# Reshaping a minibinder for hydroxyquinol 1,2-dioxygenase

The surface this binder covers on hydroxyquinol 1,2-dioxygenase is a spread of β-strands, bordered by loops and a short helical stretch. An 89-residue minibinder meets it with five strands and their connecting loops. Every structure and outcome here reflects a computer model's view of that interface, and none was measured in a lab.

Target sequence: MQQTYLASLDNYRKGSIEIIKGQAGHYAMSNVFEVASHAAPYEKVVVGKNLKYVIETLRAEGVSPWFSASHDEFAVAIDGEIDVHFIKPSDGPLVGEETEGSVILEGEPSGQKMGFVRLRRGHQALLPAGAAYRFEARKTGVLLVQTIAGAASVEKWAQICIQ

Starting binder: MIPIPKLSLEDLEGARVTHSQSLWMRNKNSDIDVLMFSQLFEKDGQEYLAIRMYEFEREDGTLKLIRRQVFLFDYDRKPPKAKVYSYED

Backbone model:
């Protein structure tokens, strides 16, 4: 097994992160729990990046704003107990088809409330294209979201995790 | 059918899977499909979570695996620590 340890942009060594195979320069990885703990609640902080997709970590605490994206996203709970609430919009698209990443909505959109999915450690939810979604932490925790980087994405992992 | 890869990390040998789930992300405006596969394990009273992300490039009606990542979380620590295993083809 070829072992490579993670190097964020330059010489980052905080935490124990290994890249077993691949080009280390194509990845920027950080301690997702540390990043989530230092970020504001539901701030979508990029902790992994590739040319097409990012992985965002979010500290789930309280109730988030409503979000929507023109493409599918995944959420995975890695700590806590988080409800994901959905609305199917009634008045056409909330986000333009060419907009990348999720958009923070100004408030609850009009539409049909579709209930919620409760996520615990290891549980996933699809965040469907065009739906509005909102997180509510039943127990404070951490989510990972895989998406395309957009206006709501925050790239401050290096400032949080520099040794 | 694209096979679901097994977790092959040595520190999980003999672990019991207590939860598993998979989801596909297929977006019209992207030529990259993603399979996200999560598994919760128990070994020696300890809980671990593996999140496997497989990225495929769509070309001419076929899918070519181009990257996989495995995030392994060890909940014996507080806060939990992550190991990341990443492969590119």
């Amino acid at each position: 097994m070829q072992q490579t340890y993670l190097a964020s942009l330059d010489n980052y060594r905080k935490g124990s992160i290994e890249i077993i195979k691949g080009q280390a320069g194509h990845y920027a990885m950080s301690n997702v729990f540390e990043v989530a703990s230092h970020a504001a609640p539901y701030e979508k902080v990029v902790v992994g990046k590739n040319l097409k997709y990012v992985i965002e970590t979010l500290r789930a605490e309280g109730v988030s704003p409503w979000f929507s994206a023109s493409h599918d996203e995944f959420a995975v709970a890695i700590d806590g107990e988080i409800d994901v609430h959905f609305i199917k919009p009634s008045d056409g698209p909330l986000v333009g088809e060419e907009t990348e990443g999720s958009v923070i909505l100004e408030g609850e959109p009009s539409g049909q409330k579709m209930g919620f999915v409760r996520l615990r450690r290891g549980h996933q939810a699809l965040l469907p294209a065009g739906a509005a979604y909102r997180f509510e932490a039943r127990k404070t925790g951490v989510l990972l979201v895989q998406t395309i980087a957009g206006a709501a994405s925050v790239e401050k992992w290096a400032q949080i995790c520099i040794q | 059918m694209i096979p679901i890869p097994k977790l092959s990390l040595e520190d999980l040998e003999g672990a019991r899977v207590t939860h598993s789930q998979s989801l596909w992300m297929r977006n019209k405006n992207s030529d990259i499909d993603v399979l996200m596969f999560s598994q919760l394990f128990e070994k020696d009273g300890q809980e671990y979570l593996a999140i496997r992300m497989y990225e495929f490039e769509r070309e001419d009606g076929t899918l070519k695996l181009i990257r996989r990542q495995v995030f392994l979380f060890d909940y014996d620590r507080k806060p939990p620590k992550a190991k990341v295993y990443s492969y590119e083809d």

## What do M36L and M53F do to the starting design?

Together they bring a large predicted gain. On the binder's second strand, Leu36 keeps methionine's contacts with target Phe74 and Gln124 and adds Val76. On the third, Phe53 still meets target Ile55 and Gln146 and now reaches Leu144.

Both replacements are less flexible than methionine and may fill this largely hydrophobic surface better, though their contributions cannot be separated. Both swaps carry forward.

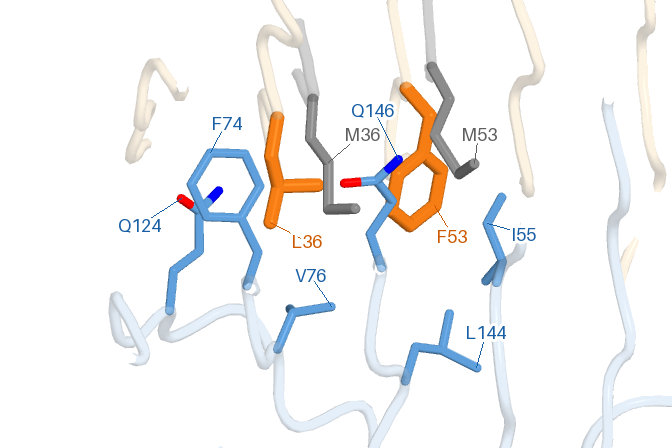
M36L and M53F beside target Ile55, Phe74, Val76 and Leu144, with old side chains gray, new ones orange and target residues blue. Dashes in these pictures mark polar contacts in a single prediction; the text counts only contacts that most of the models share.

## How do P80N and E88D fare?

This mutant ranks far lower than the best design so far and is dropped. Binder loop residue 80 still touches target Phe33, and Asp88, on the fifth strand, preserves the salt bridge to target Lys21. However, the pose shifts, and hydrogen bonds from binder Leu36 to target Gln124 and from binder Gln69 to target Tyr27 disappear. The local contacts do not explain the shift.

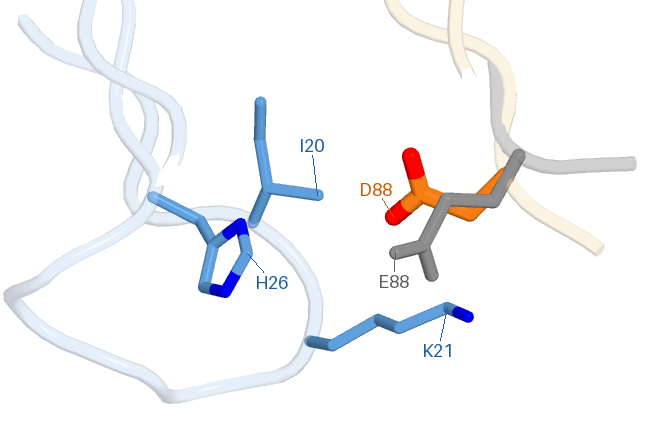
E88D near target Ile20, Lys21 and His26.

## Does V34P suit the second strand?

With V34P, the binder is predicted to bind more tightly. Valine lies against target Phe74 and Gln146, whereas proline meets Phe74 and Tyr53. Elsewhere, binder Asn29, Ile32 and Glu55 gain hydrogen bonds to target Glu97, Tyr53 and Leu51, respectively.

Proline often disrupts strands, but here its ring may nestle against the aromatic side chains while steadying the backbone. V34P joins the best design so far.

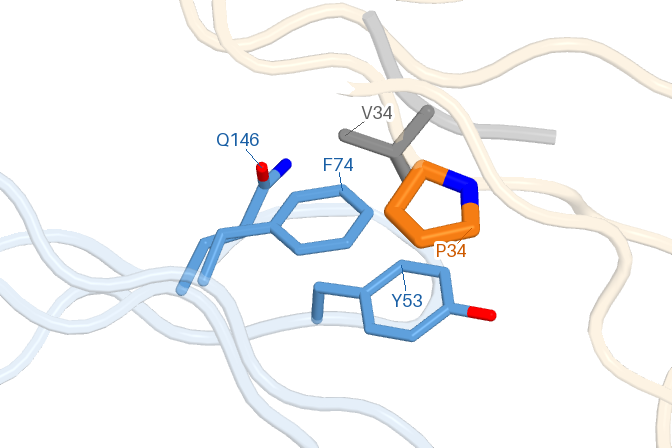
V34P with target Tyr53, Phe74 and Gln146.

## What happens with I32M and I51R?

The result is a large predicted loss, and neither swap is kept. Beforehand, second-strand Ile32 touches target Lys52 and Tyr53, while third-strand Ile51 rests on target Val76. The mutant cannot be placed reliably, so its contacts are unknown. Pushing charged arginine into a hydrophobic patch is a plausible cause, but I32M may contribute.

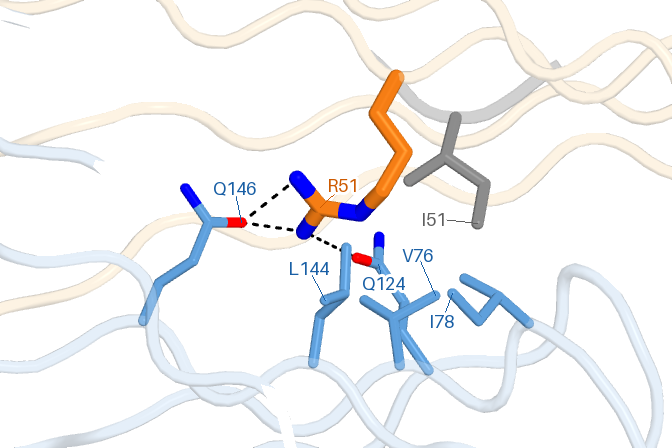
I51R among target Val76, Ile78 and Leu144.

## Where do N29K and Y75T rank?

These loop swaps rank lower and are set aside. Binder Lys29 keeps the hydrogen bond to target Glu97 and adds one to Ser70. Binder Thr75 still touches target Arg121 but lacks tyrosine's hydrogen bond to the Ile78 backbone, and binder Phe73 loses target Leu144. Threonine may be too short for this site, although the pairing leaves the cause open.

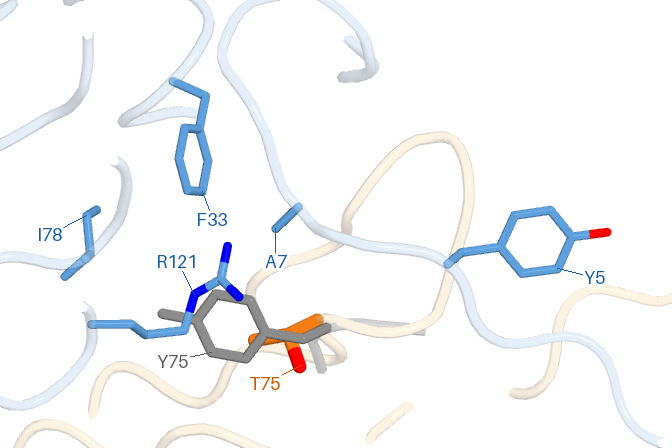
Y75T near target Phe33, Ile78 and Arg121.

## What comes of Q21E and M25G?

The ranking hardly moves, so the best design so far stands. On the binder's first strand, Glu21 retains glutamine's hydrogen bonds with target Gln124. Gly25 gives up most of methionine's contact with target Asp72 and Phe74, but neighboring binder Arg26 gains backbone hydrogen bonding to Asp72, which may compensate.

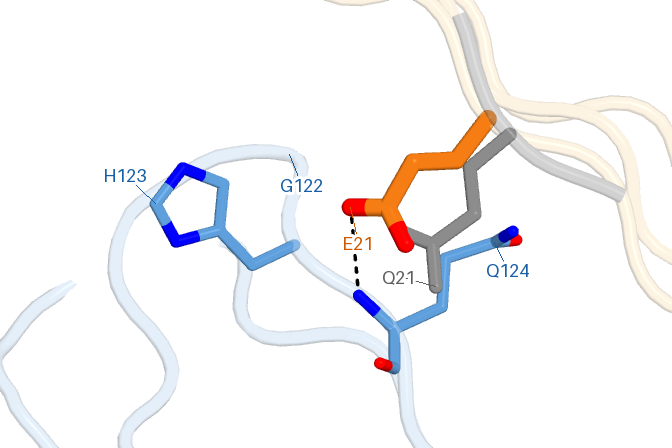
Q21E alongside target Gly122, His123 and Gln124.

## How does the loop respond to Y75W?

Y75W is inferior by the score, and tyrosine stays. Tryptophan touches target Phe33 as well as Arg121, but the hydrogen bond to the Ile78 backbone goes. Binder Phe73 also loses target Val32 and Leu144, suggesting that the bulkier ring disturbs nearby packing.

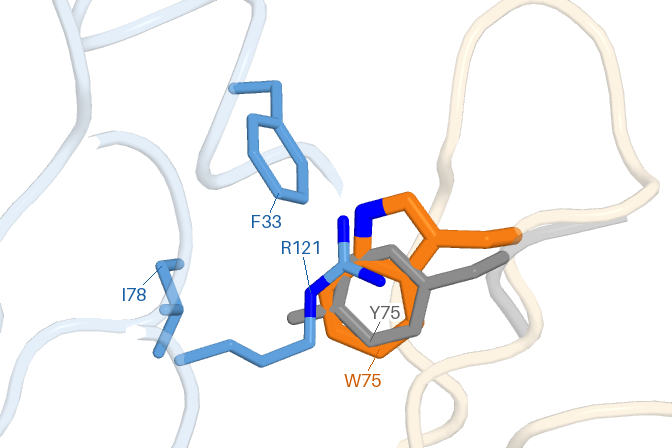
Y75W with target Phe33, Ile78 and Arg121.

## What if Q21E comes with L23Q?

This mutant is predicted to bind more weakly and is left behind. Binder Glu21 again holds its hydrogen bonds to target Gln124. On the same strand, Gln23 keeps leucine's contacts with target Phe74, Gln124 and Leu126, but loses Ala125 and a backbone hydrogen bond to Gln124.

A polar amide may suit these hydrophobic neighbors poorly. Q21E is tolerated alongside M25G, which casts suspicion on L23Q without isolating it.

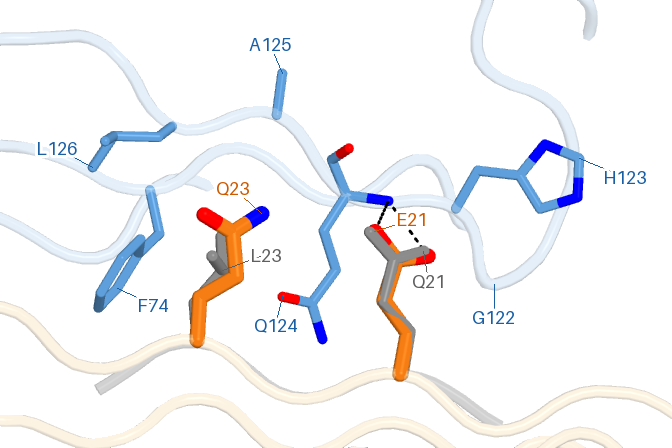
L23Q and Q21E facing target Phe74, Gln124, Ala125 and Leu126.

## What is the effect of S38Q and Q69V?

A large predicted loss rules out the pair. On the binder's second strand, Gln38 keeps serine's hydrogen bond to target Gly122 but not the one to Gln124. On the fourth, Gln69 hydrogen-bonds to target Asn50 and the Tyr27 backbone, whereas valine only grazes that area. Losing these polar links probably matters, though either swap could dominate.

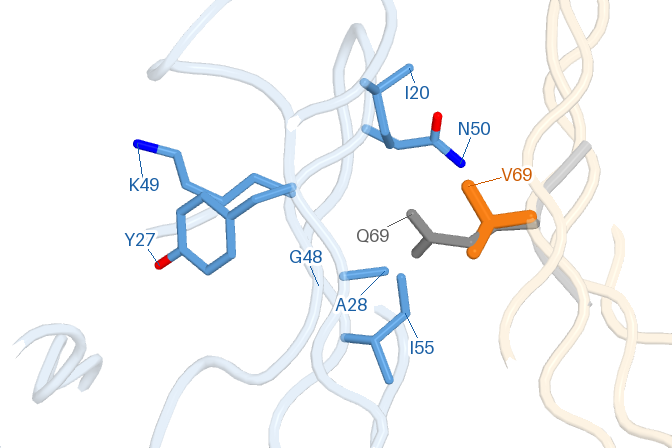
Q69V near target Tyr27, Ala28 and Asn50.

## Do L35T and Y75M change the prediction?

The mutant comes out about level and is not adopted. Second-strand residue 35 only brushes target Phe74 and Gln146 in either form. Binder Met75 keeps target Arg121 but loses the hydrogen bond to Ile78, so that bond seems dispensable. Unlike in the threonine and tryptophan mutants, binder Phe73 retains target Leu144, which may explain the difference.

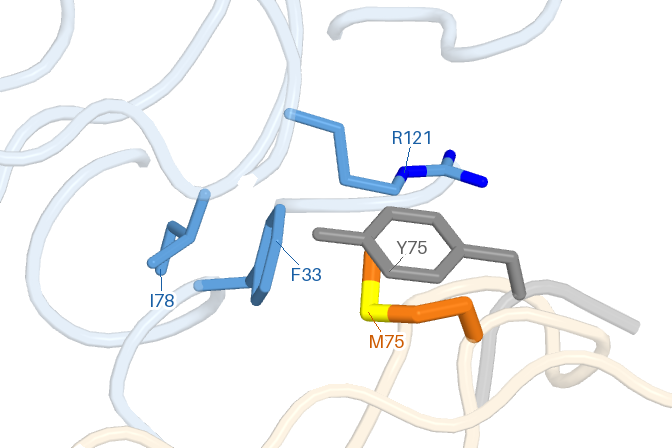
Y75M beside target Phe33, Ile78 and Arg121.

## What does P80N do alone?

Predicted binding is essentially unchanged, and proline remains. Asparagine preserves this loop's contact with target Phe33 and adds hydrogen bonds to Asp79 and Thr140, with no evident benefit. The earlier loss may therefore reflect E88D or the combination, although that mutant also lacked V34P.

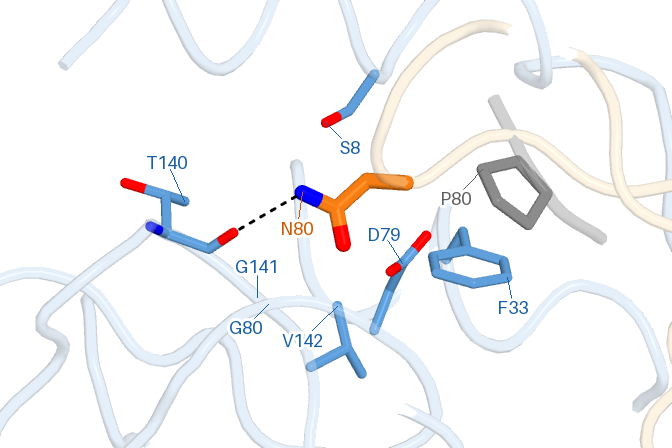
P80N near target Phe33, Asp79 and Thr140, with the old binder laid onto the new pose.

## How does E88L compare?

E88L ranks about the same and is not retained. Near the binder's C-terminus, glutamate touches target Lys21 and hydrogen-bonds to it through the backbone. Leucine meets target Leu51 instead, apparently an even trade.

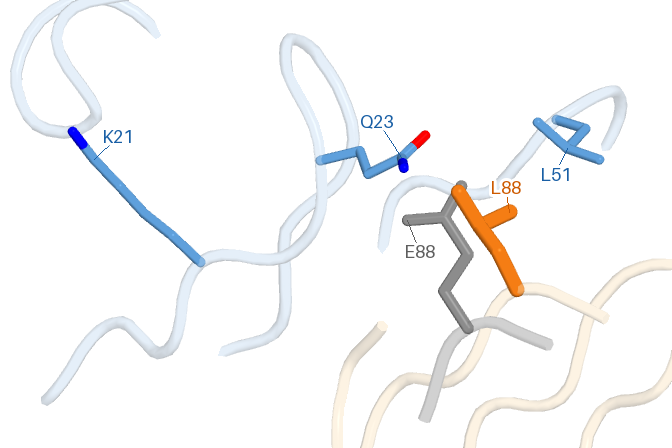
E88L with target Lys21, Gln23 and Leu51.

## And what about E88M?

By the score, E88M is roughly a tie, so glutamate stays. Methionine reaches both target Lys21 and Leu51, without the backbone hydrogen bond. Extra hydrophobic contact seems to buy little here.

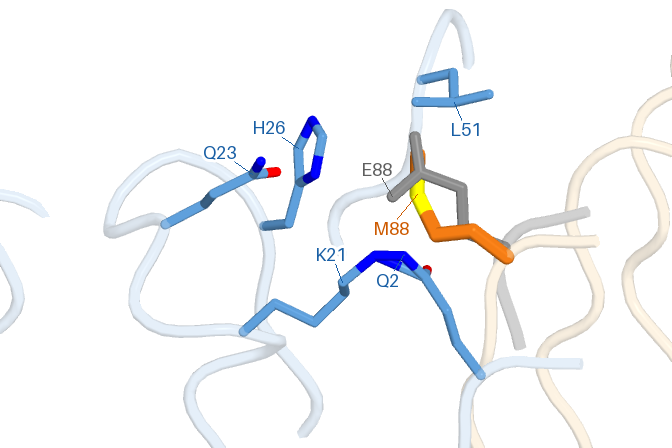
E88M near target Lys21, His26 and Leu51.

## What follows from R67M and A82M?

There is no clear predicted gain or loss, and neither swap carries forward. Fourth-strand Met67 still touches target Asn50 and Leu51, but loses arginine's Ile20 contact and hydrogen bond to Asn50. Fifth-strand Met82 exchanges alanine's backbone pairing with target Ser30 for contacts with Asn31 and Val32. The pose shifts, and binder Phe71 gains target Ile55 and Leu144, perhaps balancing the losses.

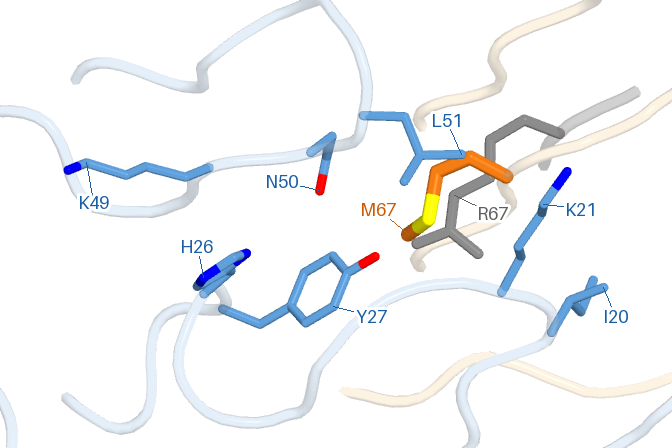
R67M beside target Ile20, Asn50 and Leu51.

## Does N27P make a difference?

N27P leaves the ranking about where it was and is passed over. Proline removes this loop residue's hydrogen bond to target Tyr53, and binder Asn29 loses its bond to target Glu97. These links may be worth little because water can replace them.

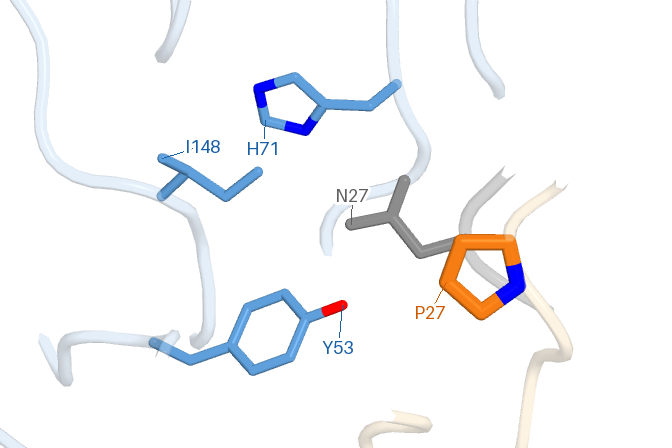
N27P near target Tyr53, His71 and Ile148.

## How do E47D and R67A turn out?

The mutant is far inferior by the score and is discarded. Before the swaps, third-strand Glu47 forms a salt bridge with target Arg121, and binder Arg67 contacts target Ile20, Asn50 and Leu51. Afterward, no dependable pose emerges. Aspartate has less reach, and alanine cannot offer the packing that methionine preserved at position 67, so either shortening could be responsible.

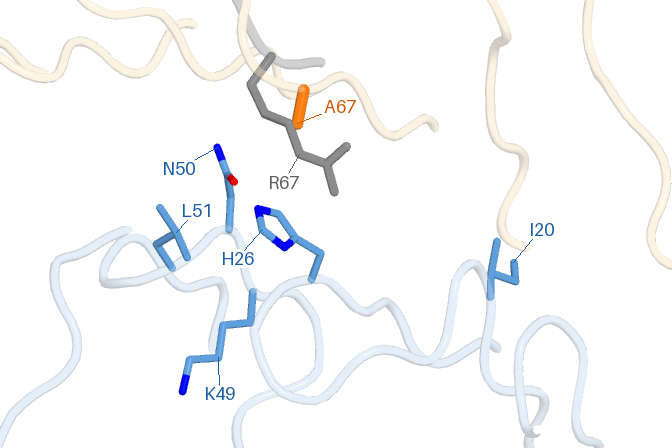
R67A with target Ile20, Asn50 and Leu51.

## What does this target want from a binder?

The best design overall carries V34P, M36L and M53F. It ranks far higher than the start, and its interface is confidently predicted.

Final sequence: MIPIPKLSLEDLEGARVTHSQSLWMRNKNSDIDPLLFSQLFEKDGQEYLAIRFYEFEREDGTLKLIRRQVFLFDYDRKPPKAKVYSYED

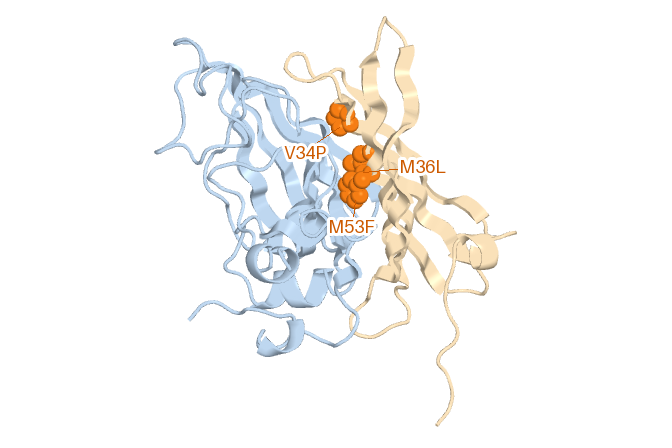
The final complex, with the target pale blue, the binder pale orange and the V34P, M36L and M53F side chains as orange spheres.

The predictions favor a well-fitted hydrophobic center. Binder Leu23, Leu36, Ile51 and Phe53 cover target Ile55, Phe74, Val76, Leu126 and Leu144. Binder Pro34 sits against target Tyr53 and Phe74, and binder Phe73 extends the patch to target Val32 and Phe33.

Around that center, they favor keeping binder Ser38 and Gln69 for hydrogen bonds, Glu47 for its salt bridge, and a long side chain at 67, although this evidence comes from paired swaps. Binder position 75 accepts tyrosine or methionine, while 25, 27, 80 and 88 tolerate some changes without improving.

The predictions argue against tryptophan at 75 and, less directly, against threonine there or aspartate at 88. More broadly, they discourage putting polar or charged groups into the hydrophobic center, or shortening the side chains that reach target Asn50 and Arg121.